# Minibinder against general stress protein 13 (Bacillales)

The target is general stress protein 13 from Bacillales; the chain used here may be one domain of it. The binder is a three-helix minibinder of 85 residues.

Target sequence: MSEYKVGDVVTGKVTGIQAYGAFVALDEHTQGLVHISEITHGFVKDIHDFLELEQEVKVRILDIDSEANKISLSIRATEENNHTTSKRNQHAMMEKKIMVSIH

Starting design: LLSKKEKRKLKKAVKKIFRLALRKLRREFKDEGLSKEEKAEYVVNYILAYLFPANEPPSENNPYWNEKIREVEKLARELAEKAFQ

All structures, contacts and binding effects on this page are computed estimates from a structure prediction model, not measurements.

The starting design has no placement on the target that the model trusts. Helix 1 is rich in lysine and arginine, helix 2 carries several tyrosines, and a long proline-containing loop leads to helix 3. Until a placement can be trusted, a substitution can be described by its chemistry but not by its contacts. Each variant is built on the current lead, which at first is the starting design.

## Lys16Phe + Arg23Lys + Phe29Trp + Tyr46His

Lys16 and Arg23 sit on helix 1, Phe29 in the loop after it, and Tyr46 on helix 2. What they touch on the target is unknown. The variant swaps a charge for a ring at 16, keeps the charge at 23, enlarges the ring at 29 and shrinks it at 46.

It seems that this set, when placed in the current lead, is unfavorable to predicted binding, so the lead stays. The variant has no trustworthy placement either, and contacts cannot explain the result.

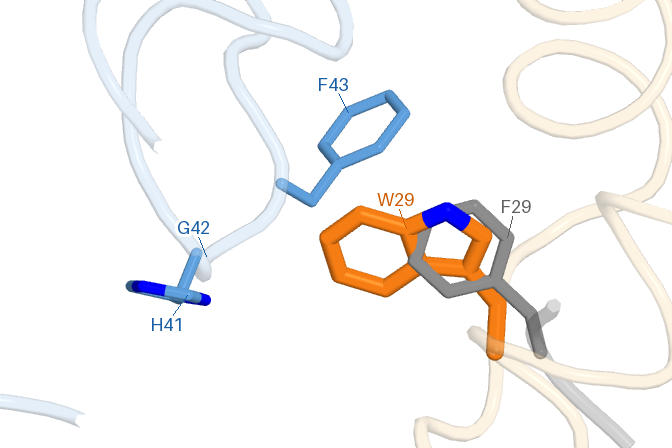
Close-up of Phe29Trp near target residues His41, Gly42 and Phe43, with the old side chain in gray, the new one in orange and the target's residues in blue. In every panel, a dashed line is a polar contact in that particular model; the discussion ignores those that don't recur across predictions.

## Lys24Asn + Asn45Phe + Tyr46Asn + Pro58His

Lys24 is on helix 1, Asn45 and Tyr46 are neighbors on helix 2, and Pro58 is in the long loop. Their contacts are unresolved. The variant removes a positive charge at 24 and moves the aromatic ring from 46 to 45.

Where these four are made, the binder's predicted affinity slips, and the lead is kept. One possible reason is that a ring at 45 does not replace one at 46, but the substitutions are not separated.

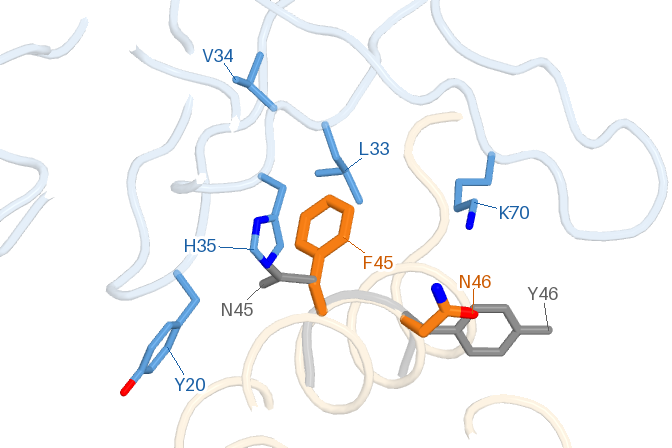
Close-up of Asn45Phe and Tyr46Asn near target residues Tyr20, Leu33, His35 and Lys70, with the old binder laid onto the new pose.

## Glu38Tyr + Glu41Leu + Tyr46Asn + Asn55Asp

Glu38, Glu41 and Tyr46 lie on helix 2, and Asn55 in the long loop; none has a known partner. Two acids leave the helix, and one enters the loop.

If the binder is given this set, it will likely bind the target worse, so nothing is carried forward. The new side chains have no reliable contacts. Losing negative charge from helix 2 may matter, though Tyr46 changes too.

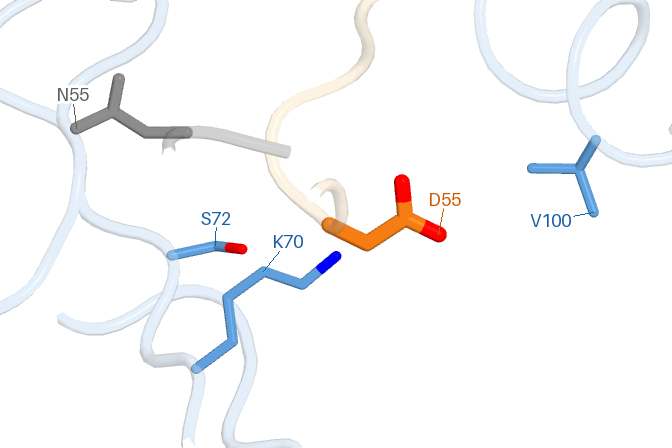
Close-up of Asn55Asp near target residues Lys70, Ser72 and Val100, with the old binder laid onto the new pose.

## Glu38Met + Tyr46Asn

This smaller set again touches helix 2, exchanging the acid at 38 for a greasy methionine and the ring at 46 for a short polar amide. The old contacts remain unresolved.

The pair leaves the binder's modelled hold on the target looser than the current lead's, and the lead is unchanged. With no trusted placement, the loss cannot be assigned to either position.

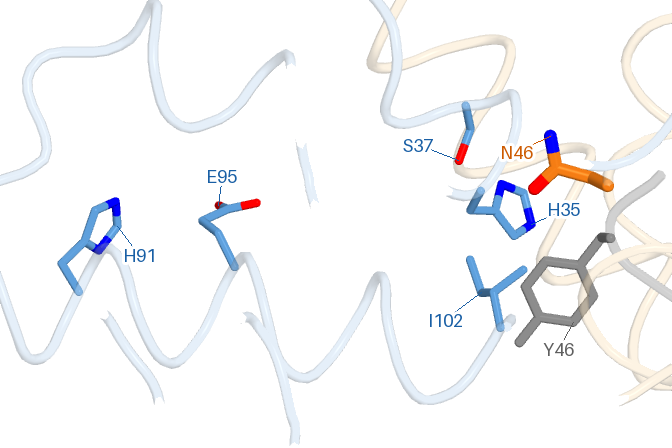
Close-up of Tyr46Asn near target residues His35, Ser37, His91, Glu95 and Ile102.

## Tyr42Val + Tyr50Glu

Both tyrosines are on helix 2, with no dependable contacts to report. One becomes a small greasy residue, the other an acid.

It seems that the pair, when placed in the current lead, is inconsequential for predicted binding. The lead stays as it is. Without a trusted placement, this result says little about what either tyrosine could do at a settled interface.

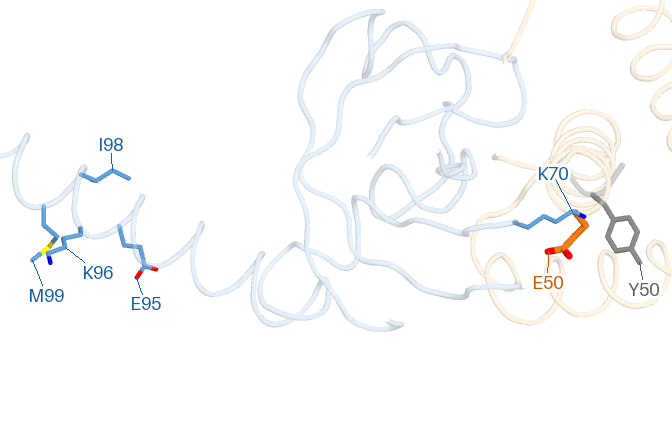
Close-up of Tyr50Glu near target residues Lys70, Glu95, Lys96, Ile98 and Met99.

## Lys9Phe + Glu28Asp + Phe29Leu + Asn45Lys

Lys9 and Glu28 are on helix 1, Phe29 follows in the loop, and Asn45 is on helix 2. Their partners are unknown. The variant trades charge for a ring at 9, shortens the acid at 28, removes the ring at 29 and adds a charge at 45.

Where these are made, predicted affinity slips, and the lead remains. Contacts give no explanation; losing the aromatic surface at 29 is one candidate among four.

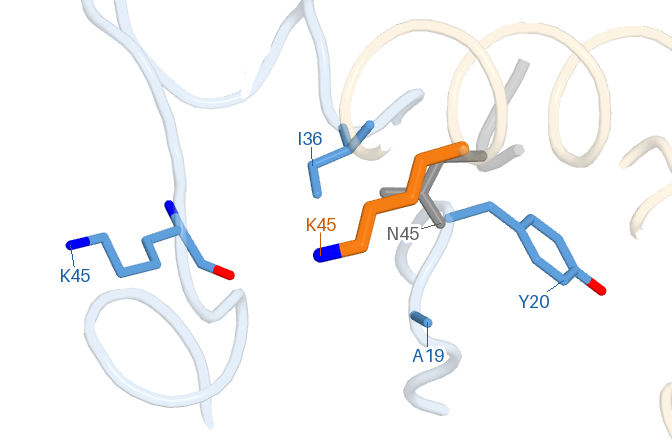
Close-up of Asn45Lys near target residues Ala19, Tyr20, Ile36 and Lys45.

## Ala49Val + Ile69Thr

Ala49 is near the end of helix 2 and Ile69 is on helix 3. Neither has a resolved contact. Valine is bulkier than alanine, while threonine is more polar than isoleucine.

If the binder is given this pair, it will likely bind the target worse, so the lead is retained. Added bulk at 49 may be poorly tolerated, but the change at 69 could equally be responsible.

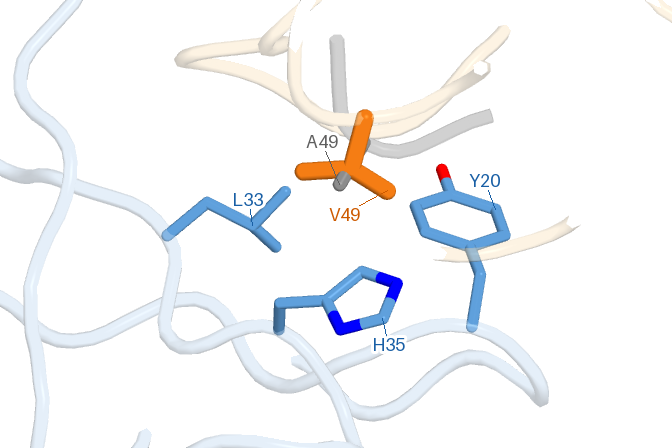
Close-up of Ala49Val near target residues Tyr20, Leu33 and His35.

## Phe29Ser + Glu38Leu + Asn45Ile + Asn55Ser

The four sites span the first loop, helix 2 and the long loop, all with unresolved contacts. A ring is lost at 29, a charge at 38 and an amide at 45, while 55 gets a smaller polar group.

The set leaves the binder's predicted hold looser than before, and the lead is not replaced. No reliable contacts show why, and the set mixes too many kinds of change to single one out.

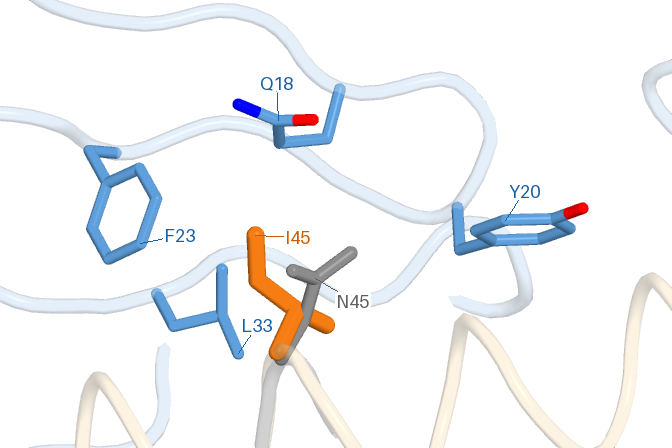
Close-up of Asn45Ile near target residues Gln18, Tyr20, Phe23 and Leu33, with the old binder laid onto the new pose.

## Ala49Gly + Glu56Asn + Pro57Glu + Glu78Arg

Ala49 is on helix 2, Glu56 and Pro57 are in the long loop, and Glu78 is on helix 3. Their starting contacts are unknown.

It seems that this set, when placed in the current lead, is highly favorable to predicted binding. The variant becomes the new lead, with all four substitutions carried forward.

Contacts can now be read. Gly49 lies lightly against the target's Tyr20, Leu33 and His35, and Asn56 lightly meets Phe23 and Gln31. Glu57 and Arg78 have no steady contact. Glycine's small size may allow a closer approach at 49, but the four are not separated.

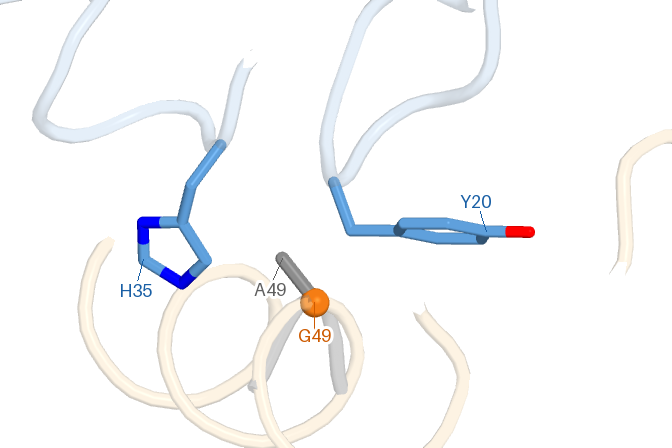
Close-up of Ala49Gly near target residues Tyr20 and His35, with the old binder laid onto the new pose.

## Glu38Lys + Phe52His

In the lead, Glu38 forms a salt bridge with the target's Lys45, and Phe52, in the loop after helix 2, only grazes Tyr20.

Where the pair is made, predicted affinity climbs plainly, and both substitutions enter the lead.

Lys38 gives up the salt bridge for a faint contact with Phe43. His52 packs against Tyr20, Leu33 and Lys70, and its backbone hydrogen-bonds to Lys70. Elsewhere, Asn56 gains a hydrogen bond to Gln18, and Trp65 packs against Tyr20. The new contacts around 52 may outweigh the lost charge pair, though the two changes are not tested apart.

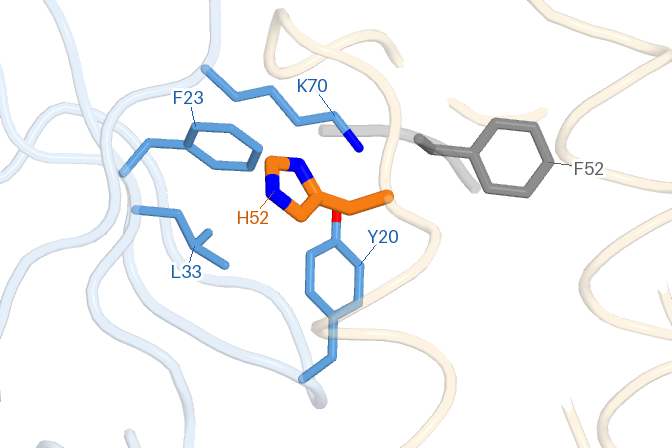
Close-up of Phe52His near target residues Tyr20, Phe23, Leu33 and Lys70.

## Leu20Ile + Arg27Tyr + Leu48Met + Asn56Ile

Leu20 lightly touches the target's Ile98, Arg27 touches nothing steadily, and Leu48 packs against Tyr20. Asn56 hydrogen-bonds to Gln18 and packs against Phe23.

If the binder is given this set, it will likely bind the target far worse, so the lead stands.

Ile20 and Tyr27 have no steady contact, while Met48 keeps Tyr20. Ile56 has only light contact with Phe23, Gln31 and Asn69. Tyr50 and His52 gain hydrogen bonds, to Lys70 and Tyr20, but His52 no longer packs against Leu33 or Lys70, and Tyr42 leaves Ile36. A likely contributor is that isoleucine's side chain cannot hydrogen-bond to Gln18.

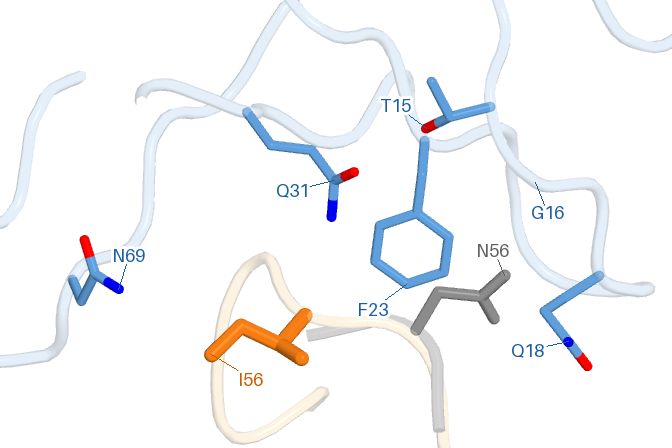
Close-up of Asn56Ile near target residues Thr15, Gly16, Gln18, Phe23, Gln31 and Asn69.

## Lys9Arg + Leu20Val + Glu28Asn + Tyr46Glu

Lys9 grazes the target's His103 and Leu20 grazes Ile98. Glu28 forms a salt bridge with Arg76. Tyr46 packs against His35 and Ser37, and its backbone hydrogen-bonds to His35.

The set leaves the modelled hold far looser than the lead's, and none of it is kept.

The trusted placement is lost, so no new contacts can be named. Asparagine has no charge to pair with Arg76, and this may contribute alongside the lost ring at 46.

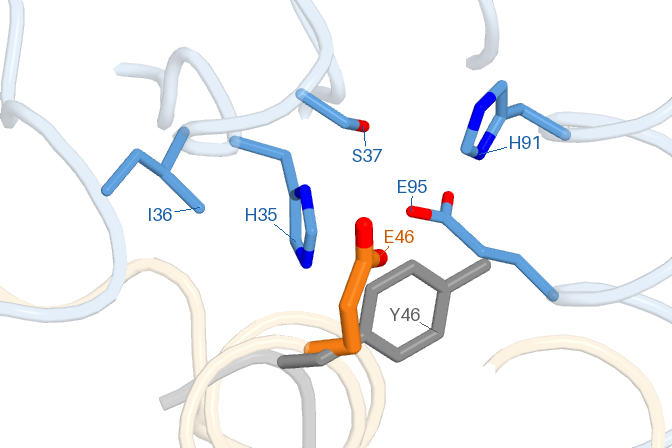
Close-up of Tyr46Glu near target residues His35, Ile36, Ser37, His91 and Glu95.

## Tyr42Ile + Gly49Lys + Tyr50Arg + Asn55Leu

Tyr42 packs against the target's Ile36 and Phe43, and Tyr50 against His35 and Glu95. Gly49 lies lightly by Tyr20, Leu33 and His35, while Asn55 lightly meets Phe23 and Gln31.

It seems that this set, when placed in the current lead, is strongly unfavorable to predicted binding. The lead does not change.

Again there is no reliable placement. Lysine is far larger than glycine and may crowd the close approach at 49, but two tyrosines are lost at the same time.

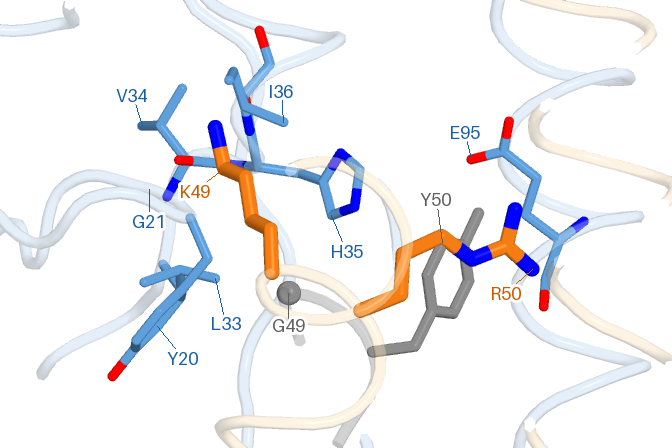
Close-up of Tyr50Arg and Gly49Lys near target residues Tyr20, Leu33, His35, Ile36 and Glu95, with the variant laid onto the earlier design's pose.

## Leu34Phe + Tyr46Ala

Leu34, in the loop before helix 2, packs against the target's Phe43. Tyr46 packs against His35 and Ser37, with its backbone hydrogen-bonded to His35.

Where the pair is made, predicted affinity slips a long way, and the lead is kept.

No trusted placement survives. Alanine is too small to replace tyrosine's packing, a plausible part of the loss, though phenylalanine at 34 may also fit poorly.

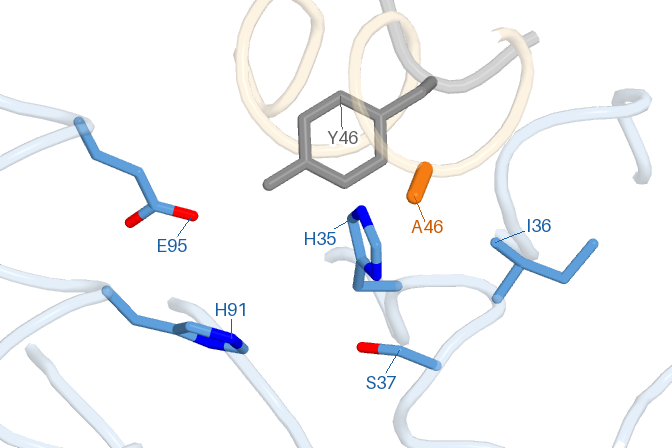
Close-up of Tyr46Ala near target residues His35, Ile36, Ser37, His91 and Glu95.

## Asn56Lys + Trp65Tyr

Asn56 hydrogen-bonds to the target's Gln18 and packs against Phe23. Trp65, on helix 3, packs against Tyr20.

If the binder is given this pair, it will likely bind the target far worse, and the lead holds its place.

Lys56 only lightly meets Phe23 and Gln31, and Tyr65 exchanges packing for a hydrogen bond to Tyr20. Tyr50's backbone gains a bond to Lys70, and Asn55's side chain one to the backbone of Gln31. These gains do not seem to make up for the lost packing, including that of the larger tryptophan ring.

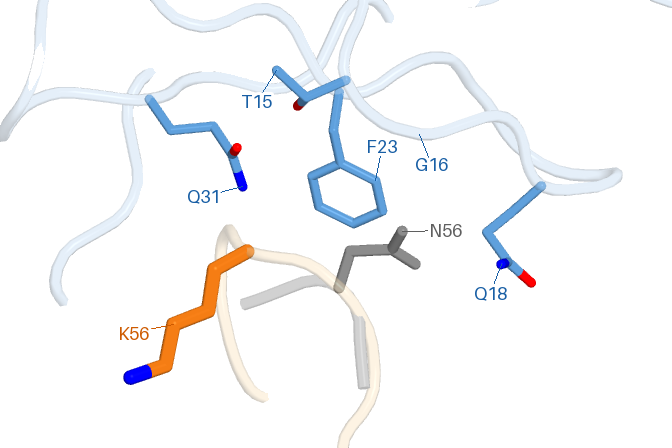
Close-up of Asn56Lys near target residues Thr15, Gly16, Gln18, Phe23 and Gln31.

## Lys38Glu + Val43Ile

Lys38 has only a faint contact with the target's Phe43, and Val43, also on helix 2, has none that is steady.

The pair leaves the predicted hold plainly tighter than the lead's. Both substitutions are carried forward, returning position 38 to its original acid.

Glu38 forms a salt bridge with Lys45, while Ile43 still makes no steady contact. Pairing opposite charges is the likelier source of the gain, but an indirect effect of Ile43 is not excluded.

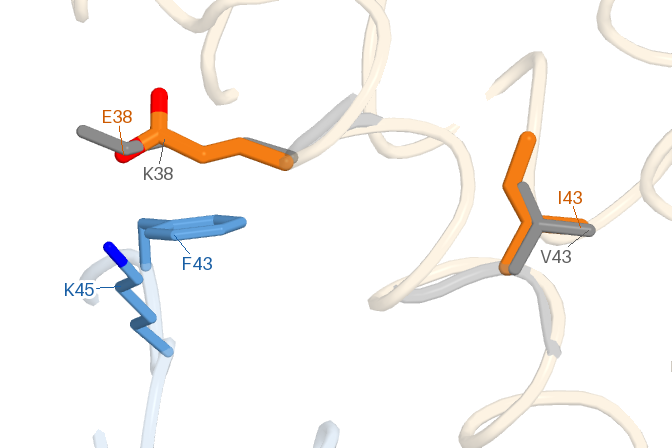
Close-up of Lys38Glu and Val43Ile near target residues Phe43 and Lys45.

## Tyr50Asp + Ala54Ser

Tyr50 packs against the target's His35, Glu95 and Met99 and hydrogen-bonds to Glu95. Ala54, in the long loop, packs against Asn69.

It seems that this pair, when placed in the current lead, is unfavorable to predicted binding, so the lead remains.

Asp50 keeps only a backbone hydrogen bond to Lys70. Ser54 lightly meets Phe23, Ala68, Asn69 and Lys70. Asn55 gains a backbone-to-backbone bond with Asn69, but Asn56 loses both Gln18 and Phe23. Aspartate lacks tyrosine's ring and puts a negative charge in the region of Glu95, which may explain part of the loss.

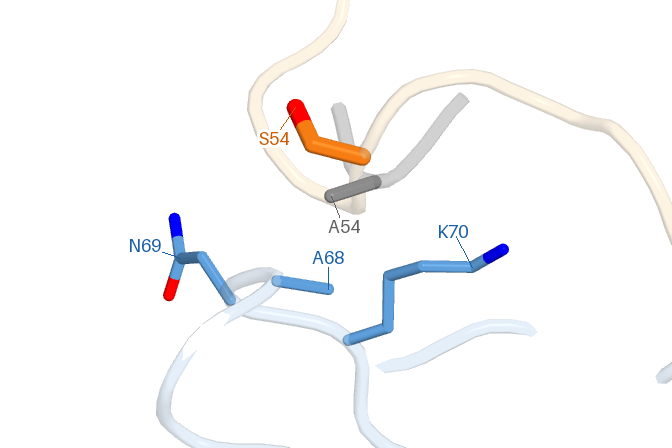
Close-up of Ala54Ser near target residues Ala68, Asn69 and Lys70.

## Tyr50Glu + His52Met

Tyr50 has the same contacts as before. His52 packs against the target's Tyr20, Phe23, Leu33 and Lys70, with a backbone hydrogen bond to Lys70.

Where the pair is made, predicted affinity falls far, and the lead is not replaced.

Glu50 still packs against His35 and gains a backbone bond to Lys70, but Met52 keeps only Tyr20. Ala54 shifts from Asn69 to Lys70, Asn56 loses its bond to Gln18, and Trp65 leaves Tyr20. The lost aromatic packing at both sites is a reasonable explanation.

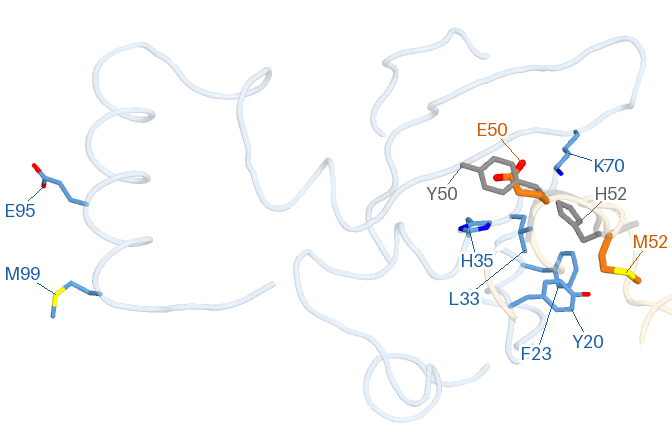
Close-up of His52Met and Tyr50Glu near target residues Tyr20, Phe23, Leu33, His35, Lys70, Glu95 and Met99.

## Lys30Arg + Pro53Gly

Lys30, in the first loop, has no steady contact. Pro53, in the long loop, lightly touches the target's Tyr20, Phe23 and Lys70.

If the binder is given this pair, it will likely bind the target worse, and the lead is unchanged.

Arg30 still touches nothing steadily, Gly53 loses the light contacts, and Asn56 loses its hydrogen bond to Gln18. Glycine is more flexible than proline and may leave the loop less well held.

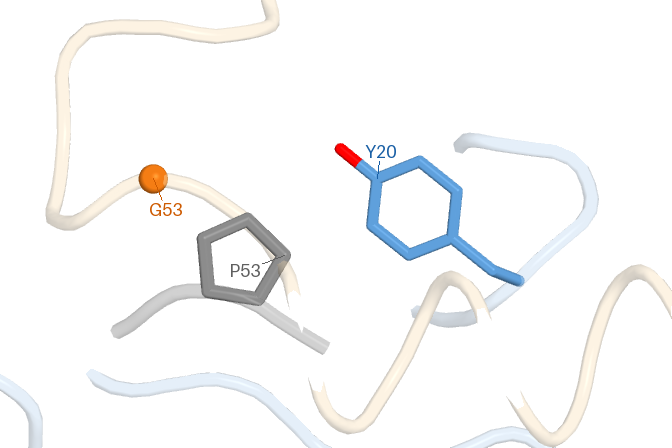
Close-up of Pro53Gly near target residue Tyr20.

## The final design

The best design overall is the lead formed by Lys38Glu + Val43Ile. Relative to the start it carries Val43Ile, Ala49Gly, Phe52His, Glu56Asn, Pro57Glu and Glu78Arg. Its predicted binding is far better than the starting design's, and its modelled interface is confident.

Final design: LLSKKEKRKLKKAVKKIFRLALRKLRREFKDEGLSKEEKAEYIVNYILGYLHPANNEPSENNPYWNEKIREVEKLARRLAEKAFQ

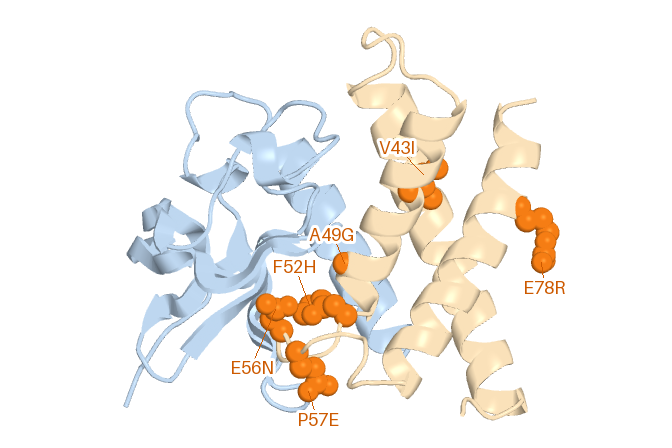
The whole final complex, with the target in pale blue, the binder in pale orange and the side chains that differ from the start as orange spheres.

## What this target wants from a binder

The predictions favor an aromatic face on helix 2. Tyr42 packs against the target's Ile36 and Phe43, Tyr46 against His35 and Ser37, and Tyr50 against His35, Glu95 and Met99. No replacement at 46 appears in an improved variant, and acids or arginine at 50 accompany losses once the placement is trusted. These changes always came with others, so the cost of each is uncertain.

Position 38 suits an acid that can pair with Lys45. Lysine there did appear in one improved variant, but alongside Phe52His. Position 49 seems to want very little bulk, and Asn45, which packs against Ala19 and Tyr20, has no favorable replacement among those tried.

In the long loop, His52 sits among Tyr20, Phe23, Leu33 and Lys70, and Asn56 offers a small polar group to Gln18 while packing against Phe23. Greasy or charged replacements at 56 are best avoided, as is loosening the loop at Pro53. On helix 3, Trp65 supplies a broad ring for Tyr20.

Helix 1 adds greasy contacts: Ala13 to Ile102, Ile17 to Ile98, and Leu20 to Met94 and Ile98. Phe29 and Leu34 cover Phe43. Lys24 packs against Ser37 but sits near Arg76, a like charge that may be worth relieving, although the one variant that neutralized it, among other changes, was predicted to be worse.